# Varying an antibody Fv against a LuxR-type helix-turn-helix protein

The target, an HTH LuxR-type domain-containing protein from Actinomycetes, perhaps one domain of it: MRNRLVRVHRELSGSEASELRILAPTLTVREAEVLELAAIGATNLVIAAELGIGSETVKSYLGSAMRKLDASNRTAAVSAARSYGLISNR

The starting Fv: VH: EVQLLESGGGLEQPGGSLRLSCVVSGFTVSDESMNWVRQAPGKGLEWVAIIDGDEGATYHADSVKGRFTISRDDSKNTLFLQMNNLRAEDTAVYYCTTKKSDDGSTLGSFWGQGTLVTVSS VL: DIVMTQSPLSLPVSPGEPASISCRSTQSLLDDDVNFLDWYLQKPGQSPQLLIYLASNRASGVPDRFSGSGSGTYFTLKISRVEAEDFGVYYCVQTLQEPYTFGQGTKLEIK

A model of the two together, with the target as the first chain:
Amino acid sequence: MRNRLVRVHRELSGSEASELRILAPTLTVREAEVLELAAIGATNLVIAAELGIGSETVKSYLGSAMRKLDASNRTAAVSAARSYGLISNR
Amino acid sequence: EVQLLESGGGLEQPGGSLRLSCVVSGFTVSDESMNWVRQAPGKGLEWVAIIDGDEGATYHADSVKGRFTISRDDSKNTLFLQMNNLRAEDTAVYYCTTKKSDDGSTLGSFWGQGTLVTVSS
Amino acid sequence: DIVMTQSPLSLPVSPGEPASISCRSTQSLLDDDVNFLDWYLQKPGQSPQLLIYLASNRASGVPDRFSGSGSGTYFTLKISRVEAEDFGVYYCVQTLQEPYTFGQGTKLEIK
Repeated sequence: MRNRLVRVHRELSGSEASELRILAPTLTVREAEVLELAAIGATNLVIAAELGIGSETVKSYLGSAMRKLDASNRTAAVSAARSYGLISNR
Repeated sequence: EVQLLESGGGLEQPGGSLRLSCVVSGFTVSDESMNWVRQAPGKGLEWVAIIDGDEGATYHADSVKGRFTISRDDSKNTLFLQMNNLRAEDTAVYYCTTKKSDDGSTLGSFWGQGTLVTVSS
Repeated sequence: DIVMTQSPLSLPVSPGEPASISCRSTQSLLDDDVNFLDWYLQKPGQSPQLLIYLASNRASGVPDRFSGSGSGTYFTLKISRVEAEDFGVYYCVQTLQEPYTFGQGTKLEIK
């Protein structure tokens, strides 16, 4: 219920300039980093090693991110974050 | 209601083995990470091992690595600690613990009553 | 491994008096504005019970006379007015990374 809404902006632009953005929740830097690594298939253990934190701490950030994205699993969370432009579209 | 019930403690000789059990009720043993924490008589708390709920990955404290193995049996909803090559310094009350809720990154909101392991010649 | 050091190790106090216990870590427990530090109370003959999680959040059912504060490498648990049920051993623990490590404990005892 506590979602941060980003106002939708309508702009017309060439190439990669602007695009219509949908309202998005706000992720912390750490939440976005965890989702970036999850998006390329890293396990919680691999993410933990990459970020220098424990695997339960990674799980906490994933859980927080999933709640903010209203996603029921990490695949859905990665998909939602990509849709909002909160992580890269790889 | 969440309950954790440890068993399998007892008296053993150095070099012996024991297997501890923690029967879980009120949630599925694989839903959350599960930990073993021990306390030597008159001493403080020492973390022993974790098994991750999602991936089942394990991590053990250096003091027990290679001798103890955390595991679980989902069909019995039970956490285990296989303790091999026991030493006198392994004498302790052993607790299983877990978080279950939105507490964030805590070690354990729920603790069992503990089971005593005594290793003595 | 992150070493946790508690002070004092023994704290005699009379009921009704305030108490303050500190916990220091050998490296910062702060990550992304979150401090991965919990406080537990172990009453005589009982299992540990969670008091404070993530440095400053009271666990469910914990009275508001308990408060946690601090950030980075130094943390404090305060009891504004000690009650009879508060005596026991208090532990801090870092949960930032495995292996999780506890302080040595602070025994709160009747003066």

The site comprises the target's helical residues Val29, Arg30, Glu31, Asn44, Leu45, Ser55, Glu56, Thr57, Lys59, Ser60, Tyr61 and Arg74, with loop residues Thr28, Thr43, Gly52, Ile53 and Gly54. Binder residues are marked VH or VL and numbered sequentially along each chain; unmarked residues belong to the target.

Nothing here is measured in a lab: the structures are predictions, and every effect is judged from a computed score. Each variant is compared with the parent, the best design so far.

## 1. VH 33, VH 55 and VL 95

The starting Fv has no reliable modelled placement, so no contacts can be assigned. What comes of combining VH Ser33Phe in CDR-H1, VH Glu55Asp in CDR-H2 and VL Thr95Ser in CDR-L3?

The variant is inferior by the score. Its placement is also uncertain, leaving no contacts to explain the result and no single change to blame.

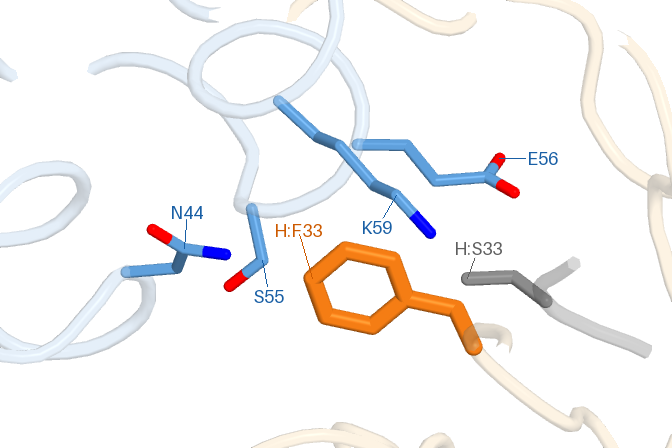
VH Ser33Phe with target Asn44, Ser55, Glu56 and Lys59; close-ups show the old side chain gray, the new one orange and the target blue. Dashes in these pictures mark polar contacts in a single prediction; the text follows the consensus of the predictions, so the two can differ.

## 2. VL 98

VL Glu98Ser removes a negative charge from CDR-L3, where the glutamate has no dependable contacts. How does this fare?

The change is expected to hurt. Neither design settles convincingly on the target, so the cause is unknown.

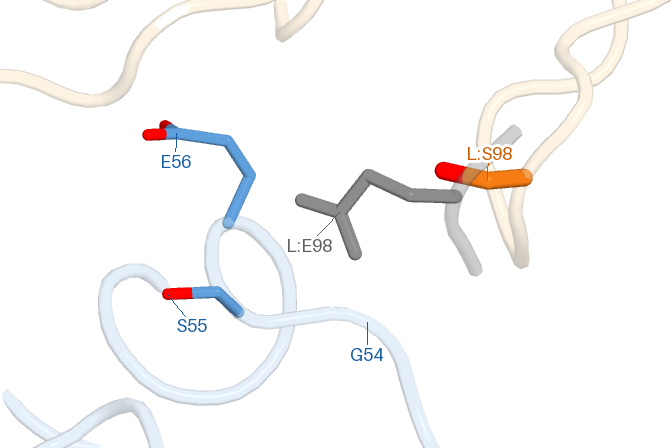
VL Glu98Ser with target Gly54, Ser55 and Glu56.

## 3. VH 106

VH Thr106Leu replaces a small polar CDR-H3 residue, also without assignable contacts, with a larger nonpolar one. What follows?

The modelled interface improves greatly, and this variant becomes the parent. The Fv now has a defined position, with VH Leu106 against Glu56 and Thr57. Leucine probably reaches far enough to cover their carbon atoms, since even charged and polar residues offer some nonpolar surface.

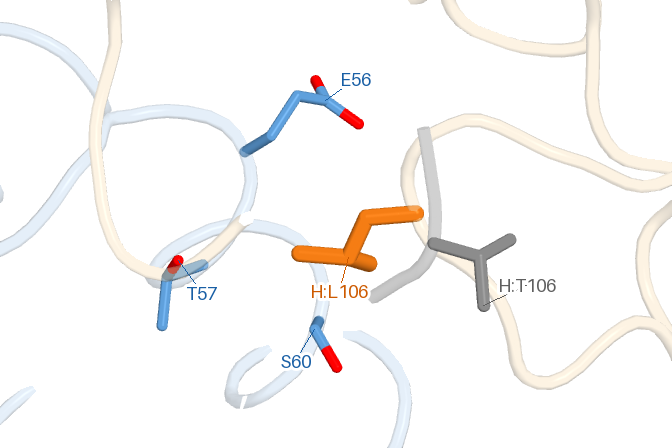
VH Thr106Leu with target Glu56, Thr57 and Ser60.

## 4. VH 106

VH Leu106 lies against Glu56 and Thr57. Does VH Leu106Asn, similar in shape but polar, suit these neighbors?

The swap is computed to be unfavorable, and leucine stays. Asparagine still meets Glu56 but loses Thr57. Elsewhere, VH Lys99 gains a salt bridge to Glu56 and VL Asp31 settles against Arg30, without making up the difference. Like the threonine result, this suggests a preference for nonpolar bulk.

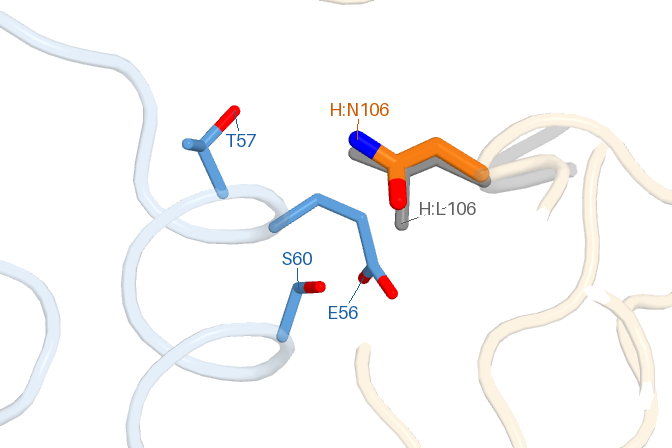
VH Leu106Asn with target Glu56, Thr57 and Ser60.

## 5. VH 53

VH Gly53 in CDR-H2 only grazes Lys59. What does VH Gly53Lys do?

It is expected to hurt badly, and the Fv can no longer be placed with confidence. A positive charge near Lys59 may be repelled, or the loop may need glycine's small size and backbone freedom.

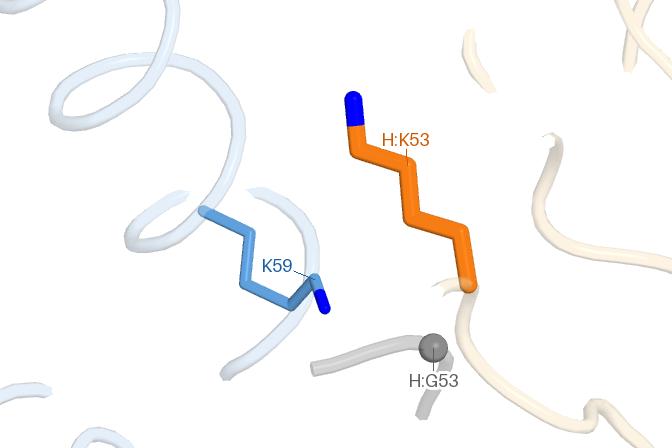
VH Gly53Lys with target Lys59.

## 6. VL 36

VL Phe36 in CDR-L1 rests against Thr57 and Tyr61. How does the nonaromatic side chain of VL Phe36Leu compare?

The modelled interface deteriorates sharply. Leucine just brushes Thr57 and misses Tyr61, while VL Glu98 loses its hydrogen bond to the Glu56 backbone. Hydrophobicity alone seems insufficient here; spanning both residues probably takes a broad ring.

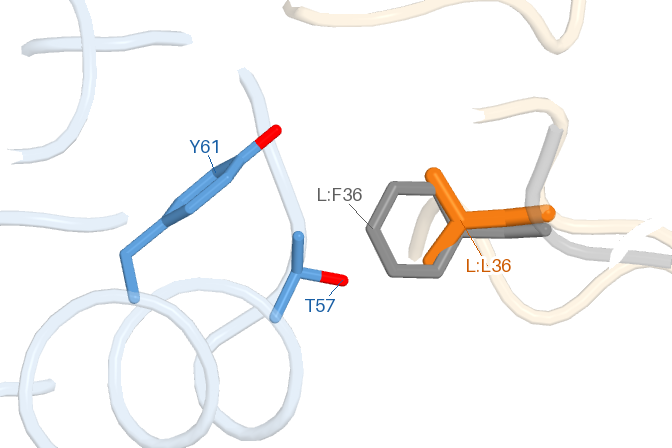
VL Phe36Leu with target Thr57 and Tyr61.

## 7. VH 52, VH 106 and VL 100

VH Asp52 in CDR-H2 forms a salt bridge with Lys59 but sits near the like-charged Glu56. VH Leu106 covers Glu56 and Thr57, and VL Tyr100 in CDR-L3 skims Glu56. What is the joint effect of VH Asp52Asn, VH Leu106Ala and VL Tyr100Glu?

This variant is far inferior by the score, and its position becomes uncertain. Losing the salt bridge, shrinking the leucine and adding an acid near Glu56 could each contribute, but their effects cannot be separated.

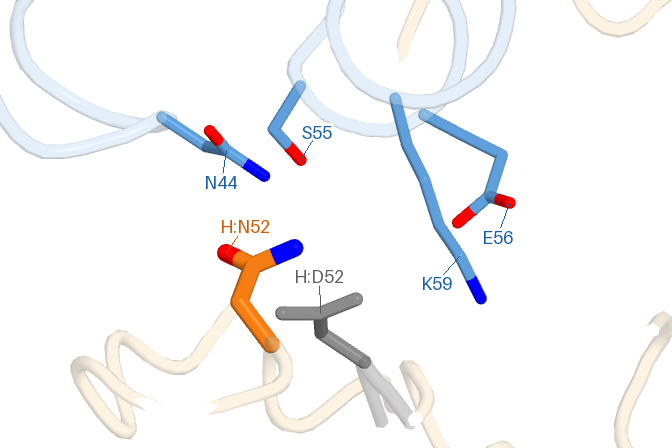
VH Asp52Asn with target Asn44, Ser55, Glu56 and Lys59.

## 8. VH 50, VL 34 and VL 36

VH Ile50 in CDR-H2 leans on Glu56. In CDR-L1, VL Val34 has no lasting contact, while VL Phe36 meets Thr57 and Tyr61. How do VH Ile50Leu, VL Val34His and VL Phe36Trp fare together?

The combination is computed to be favorable, and all three pass into the new parent. VH Leu50 keeps the Glu56 contact, VL His34 lightly touches Tyr61, and VL Trp36 retains both neighbors while adding a hydrogen bond to Tyr61. VH Tyr59 now rests on Ser55 and hydrogen-bonds to it, as VL Glu98 loses its own bond there. VL Asp32 gains one to the Arg30 backbone. Tryptophan's larger ring and NH donor offer a plausible explanation, though no change is isolated.

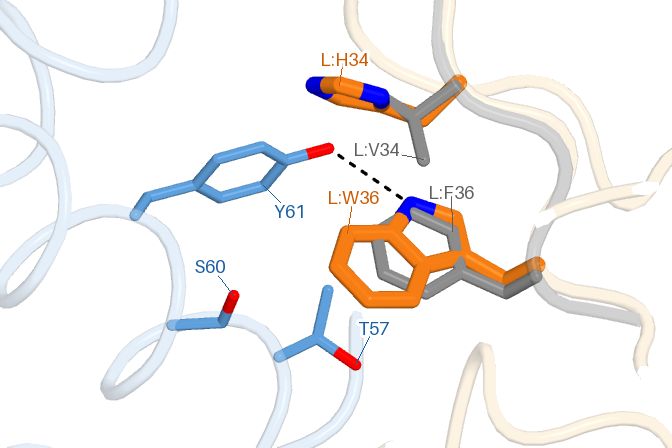
VL Phe36Trp and VL Val34His with target Thr57, Ser60 and Tyr61.

## 9. VH 50

VH Leu50 sits against Glu56. What happens when VH Leu50Phe puts a ring there?

The modelled interface deteriorates, so leucine remains. Phenylalanine still contacts Glu56, but the surrounding hydrogen bonds shift: VH Glu55 gains one to the Asn44 backbone, and VL Glu98 replaces VH Tyr59 as the partner of Ser55. The ring may crowd a space suited to leucine or isoleucine, although the contacts give no clear cause.

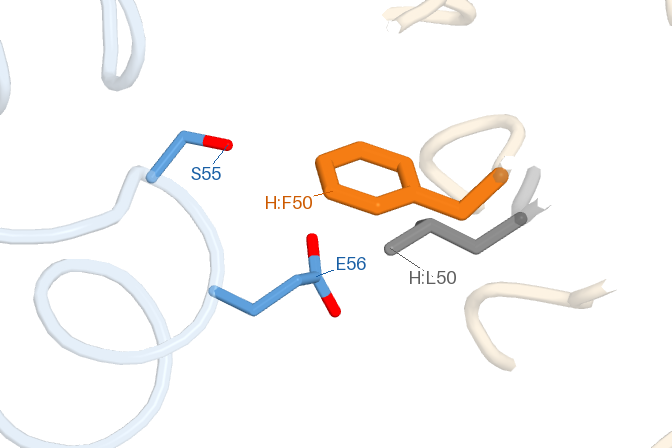
VH Leu50Phe with target Ser55 and Glu56.

## 10. VH 59

VH Tyr59 in CDR-H2 both rests on Ser55 and hydrogen-bonds to it. What is the effect of removing its hydroxyl with VH Tyr59Phe?

The variant is superior by the score and becomes the parent. The hydrogen bond disappears, but the ring stays on Ser55 and now also meets Leu45. A wholly nonpolar ring likely suits that leucine, and a hydrogen bond may be worth little when water could supply one instead.

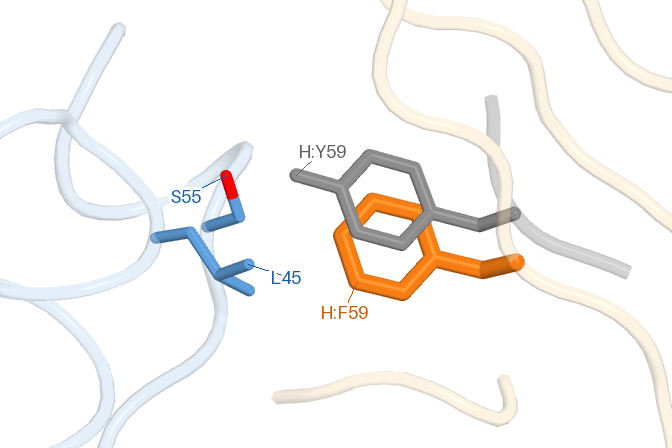
VH Tyr59Phe with target Leu45 and Ser55.

## 11. VH 31

VH Asp31 in CDR-H1 makes no persistent contact with the target. What does neutralizing it with VH Asp31Asn do?

The modelled interface is essentially unchanged, and the parent is kept. Asparagine makes only a glancing contact with Lys59, so the position is probably too peripheral for its charge to matter.

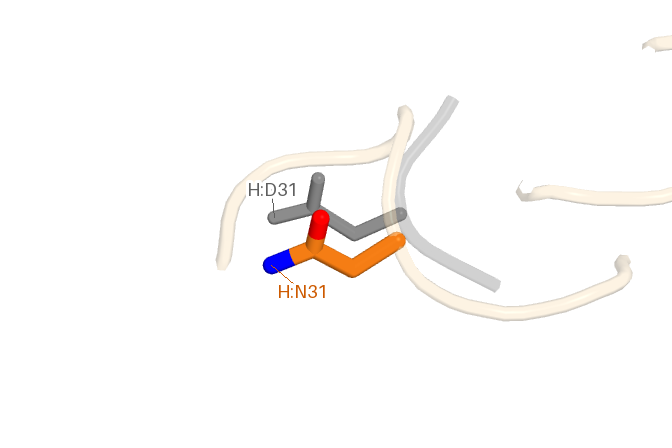
VH Asp31Asn, with no target residue close enough to be drawn.

## 12. VL 36

In the current parent, VL Trp36 lies across Thr57, Ser60 and Tyr61 and hydrogen-bonds to Tyr61. How does VL Trp36Thr, with a small side chain that can also hydrogen-bond, perform?

It is computed to be strongly unfavorable, and the Fv loses its defined placement. Threonine presumably cannot cover this patch. Together with leucine's showing, this points to a need for a large aromatic residue.

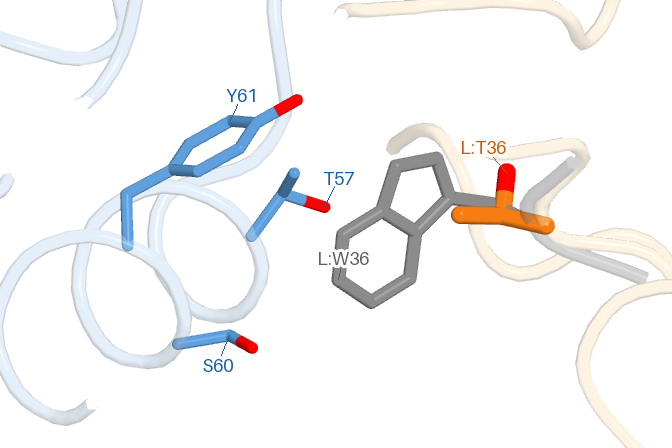
VL Trp36Thr with target Thr57, Ser60 and Tyr61.

## 13. VH 52, VL 31 and VL 32

VH Asp52 pairs with Lys59, close to Glu56. In CDR-L1, VL Asp31 lies against Arg30 in a salt bridge and hydrogen-bonds to Tyr61. VL Asp32 nestles among Thr28, Arg30 and Tyr61, hydrogen-bonding to Thr28 and the Arg30 backbone. What results from VH Asp52His, VL Asp31Asn and VL Asp32Leu?

The modelled interface deteriorates severely, and no trustworthy arrangement remains. The likely cause is the combined loss of acids that complement the target's positive charges and hydrogen-bond donors, though each one's share is unknown.

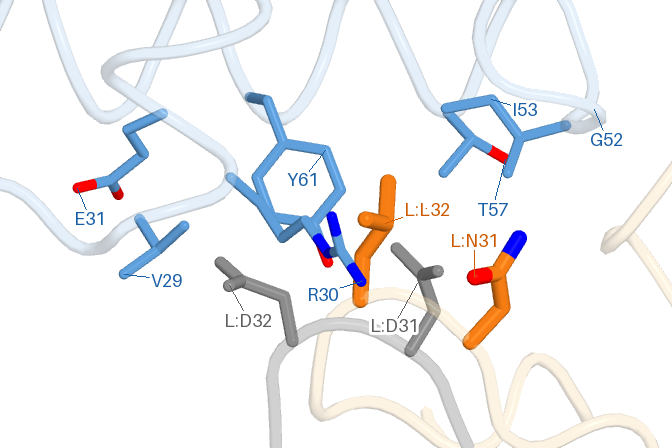
VL Asp32Leu and VL Asp31Asn with target residues including Val29, Arg30, Glu31 and Tyr61.

## 14. VH 57

VH Ala57 in CDR-H2 has no consistent partner on the target. What does the longer side chain of VH Ala57Leu do?

The variant is about level by the score, so alanine stays. Leucine does reach Leu45, but a new contact need not be a gain. This one may be too exposed to add much.

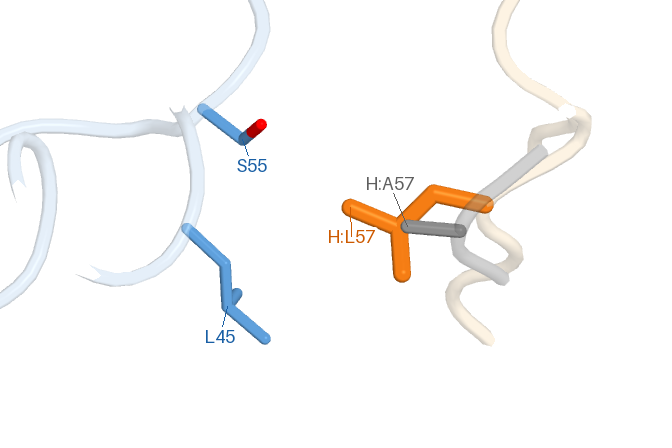
VH Ala57Leu with target Leu45 and Ser55.

## 15. VH 54

VH Asp54 in CDR-H2 shares Lys59 with VH Asp52, each forming a salt bridge. How does VH Asp54Ser fare?

The change is expected to hurt and is dropped. Serine scarcely reaches Lys59 and has no charge to offer it, suggesting that this salt bridge contributes even with another acid nearby.

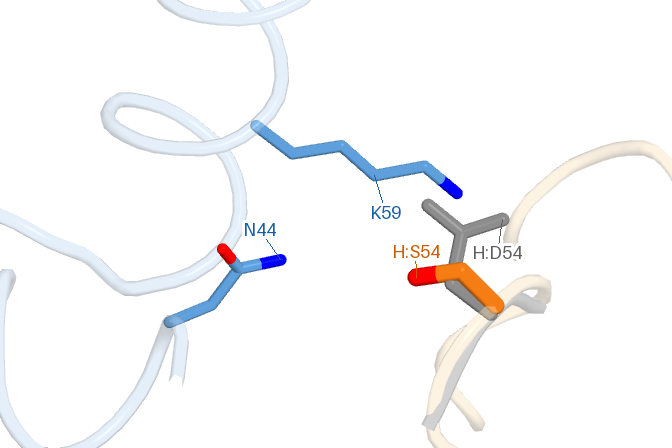
VH Asp54Ser with target Asn44 and Lys59.

## 16. VH 33, VH 54 and VL 96

VH Ser33 hydrogen-bonds to Glu56 and Lys59, and VH Asp54 pairs with Lys59. VL Leu96 in CDR-L3 rests on Ile53, its backbone hydrogen-bonding to Thr57 and the Gly54 backbone. What comes of VH Ser33Tyr, VH Asp54Ser and VL Leu96Phe together?

The set is computed to be highly unfavorable, leaving the placement in doubt. VH Asp54Ser alone costs less, so one or both new rings probably add to the loss, perhaps by crowding short hydrogen bonds.

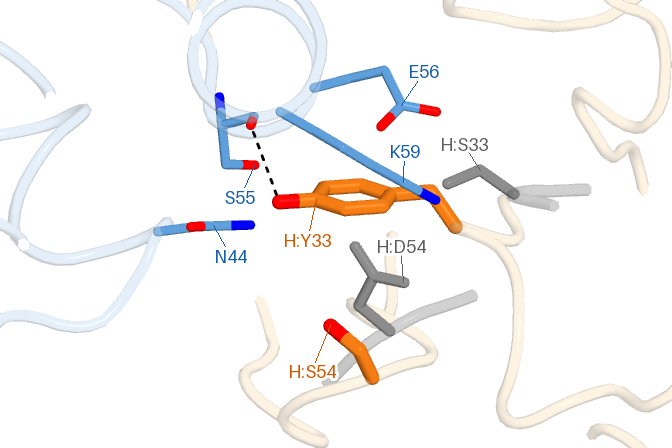
VH Ser33Tyr and VH Asp54Ser with target Asn44, Ser55, Glu56 and Lys59.

## The resulting design

Variant 10 is the best overall, far superior to the start by the score and with a confidently predicted interface. It carries VH Ile50Leu, VH Tyr59Phe, VH Thr106Leu, VL Val34His and VL Phe36Trp.

Its sequence: VH: EVQLLESGGGLEQPGGSLRLSCVVSGFTVSDESMNWVRQAPGKGLEWVALIDGDEGATFHADSVKGRFTISRDDSKNTLFLQMNNLRAEDTAVYYCTTKKSDDGSLLGSFWGQGTLVTVSS VL: DIVMTQSPLSLPVSPGEPASISCRSTQSLLDDDHNWLDWYLQKPGQSPQLLIYLASNRASGVPDRFSGSGSGTYFTLKISRVEAEDFGVYYCVQTLQEPYTFGQGTKLEIK

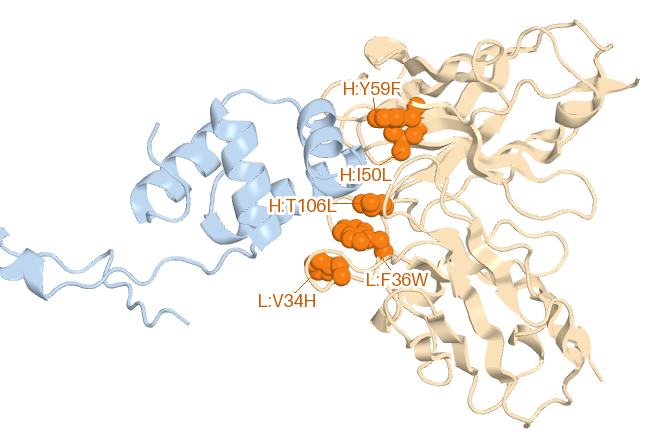
The final complex, with the target pale blue, the binder pale orange and side chains that differ from the start as orange spheres.

## What this target wants

The predictions favor nonpolar and aromatic cover for the helix running from Ser55 to Tyr61. That means leucine at VH 106 and an aliphatic residue at VH 50, both against Glu56; a large aromatic at VL 36, across Thr57, Ser60 and Tyr61; and phenylalanine at VH 59, against Leu45 and Ser55.

Around this core they favor acids: VH Asp52 and VH Asp54 for Lys59, and VL Asp31 and VL Asp32 for the region around Arg30. Of these, only VH Asp54 is tested alone. VH Ser33, VH Glu55, VL Thr95, VL Leu96 and VL Glu98 add hydrogen bonds, many involving backbone atoms, and appear worth keeping. VH 31 and VH 57 tolerate the changes tried.

The predictions argue against smaller, nonaromatic residues at VL 36, polar ones at VH 106, phenylalanine at VH 50, lysine at VH 53 and removing the acids that face Lys59 and Arg30. Rings at VH 33 and VL 96 are also suspect, although they appear only alongside other changes.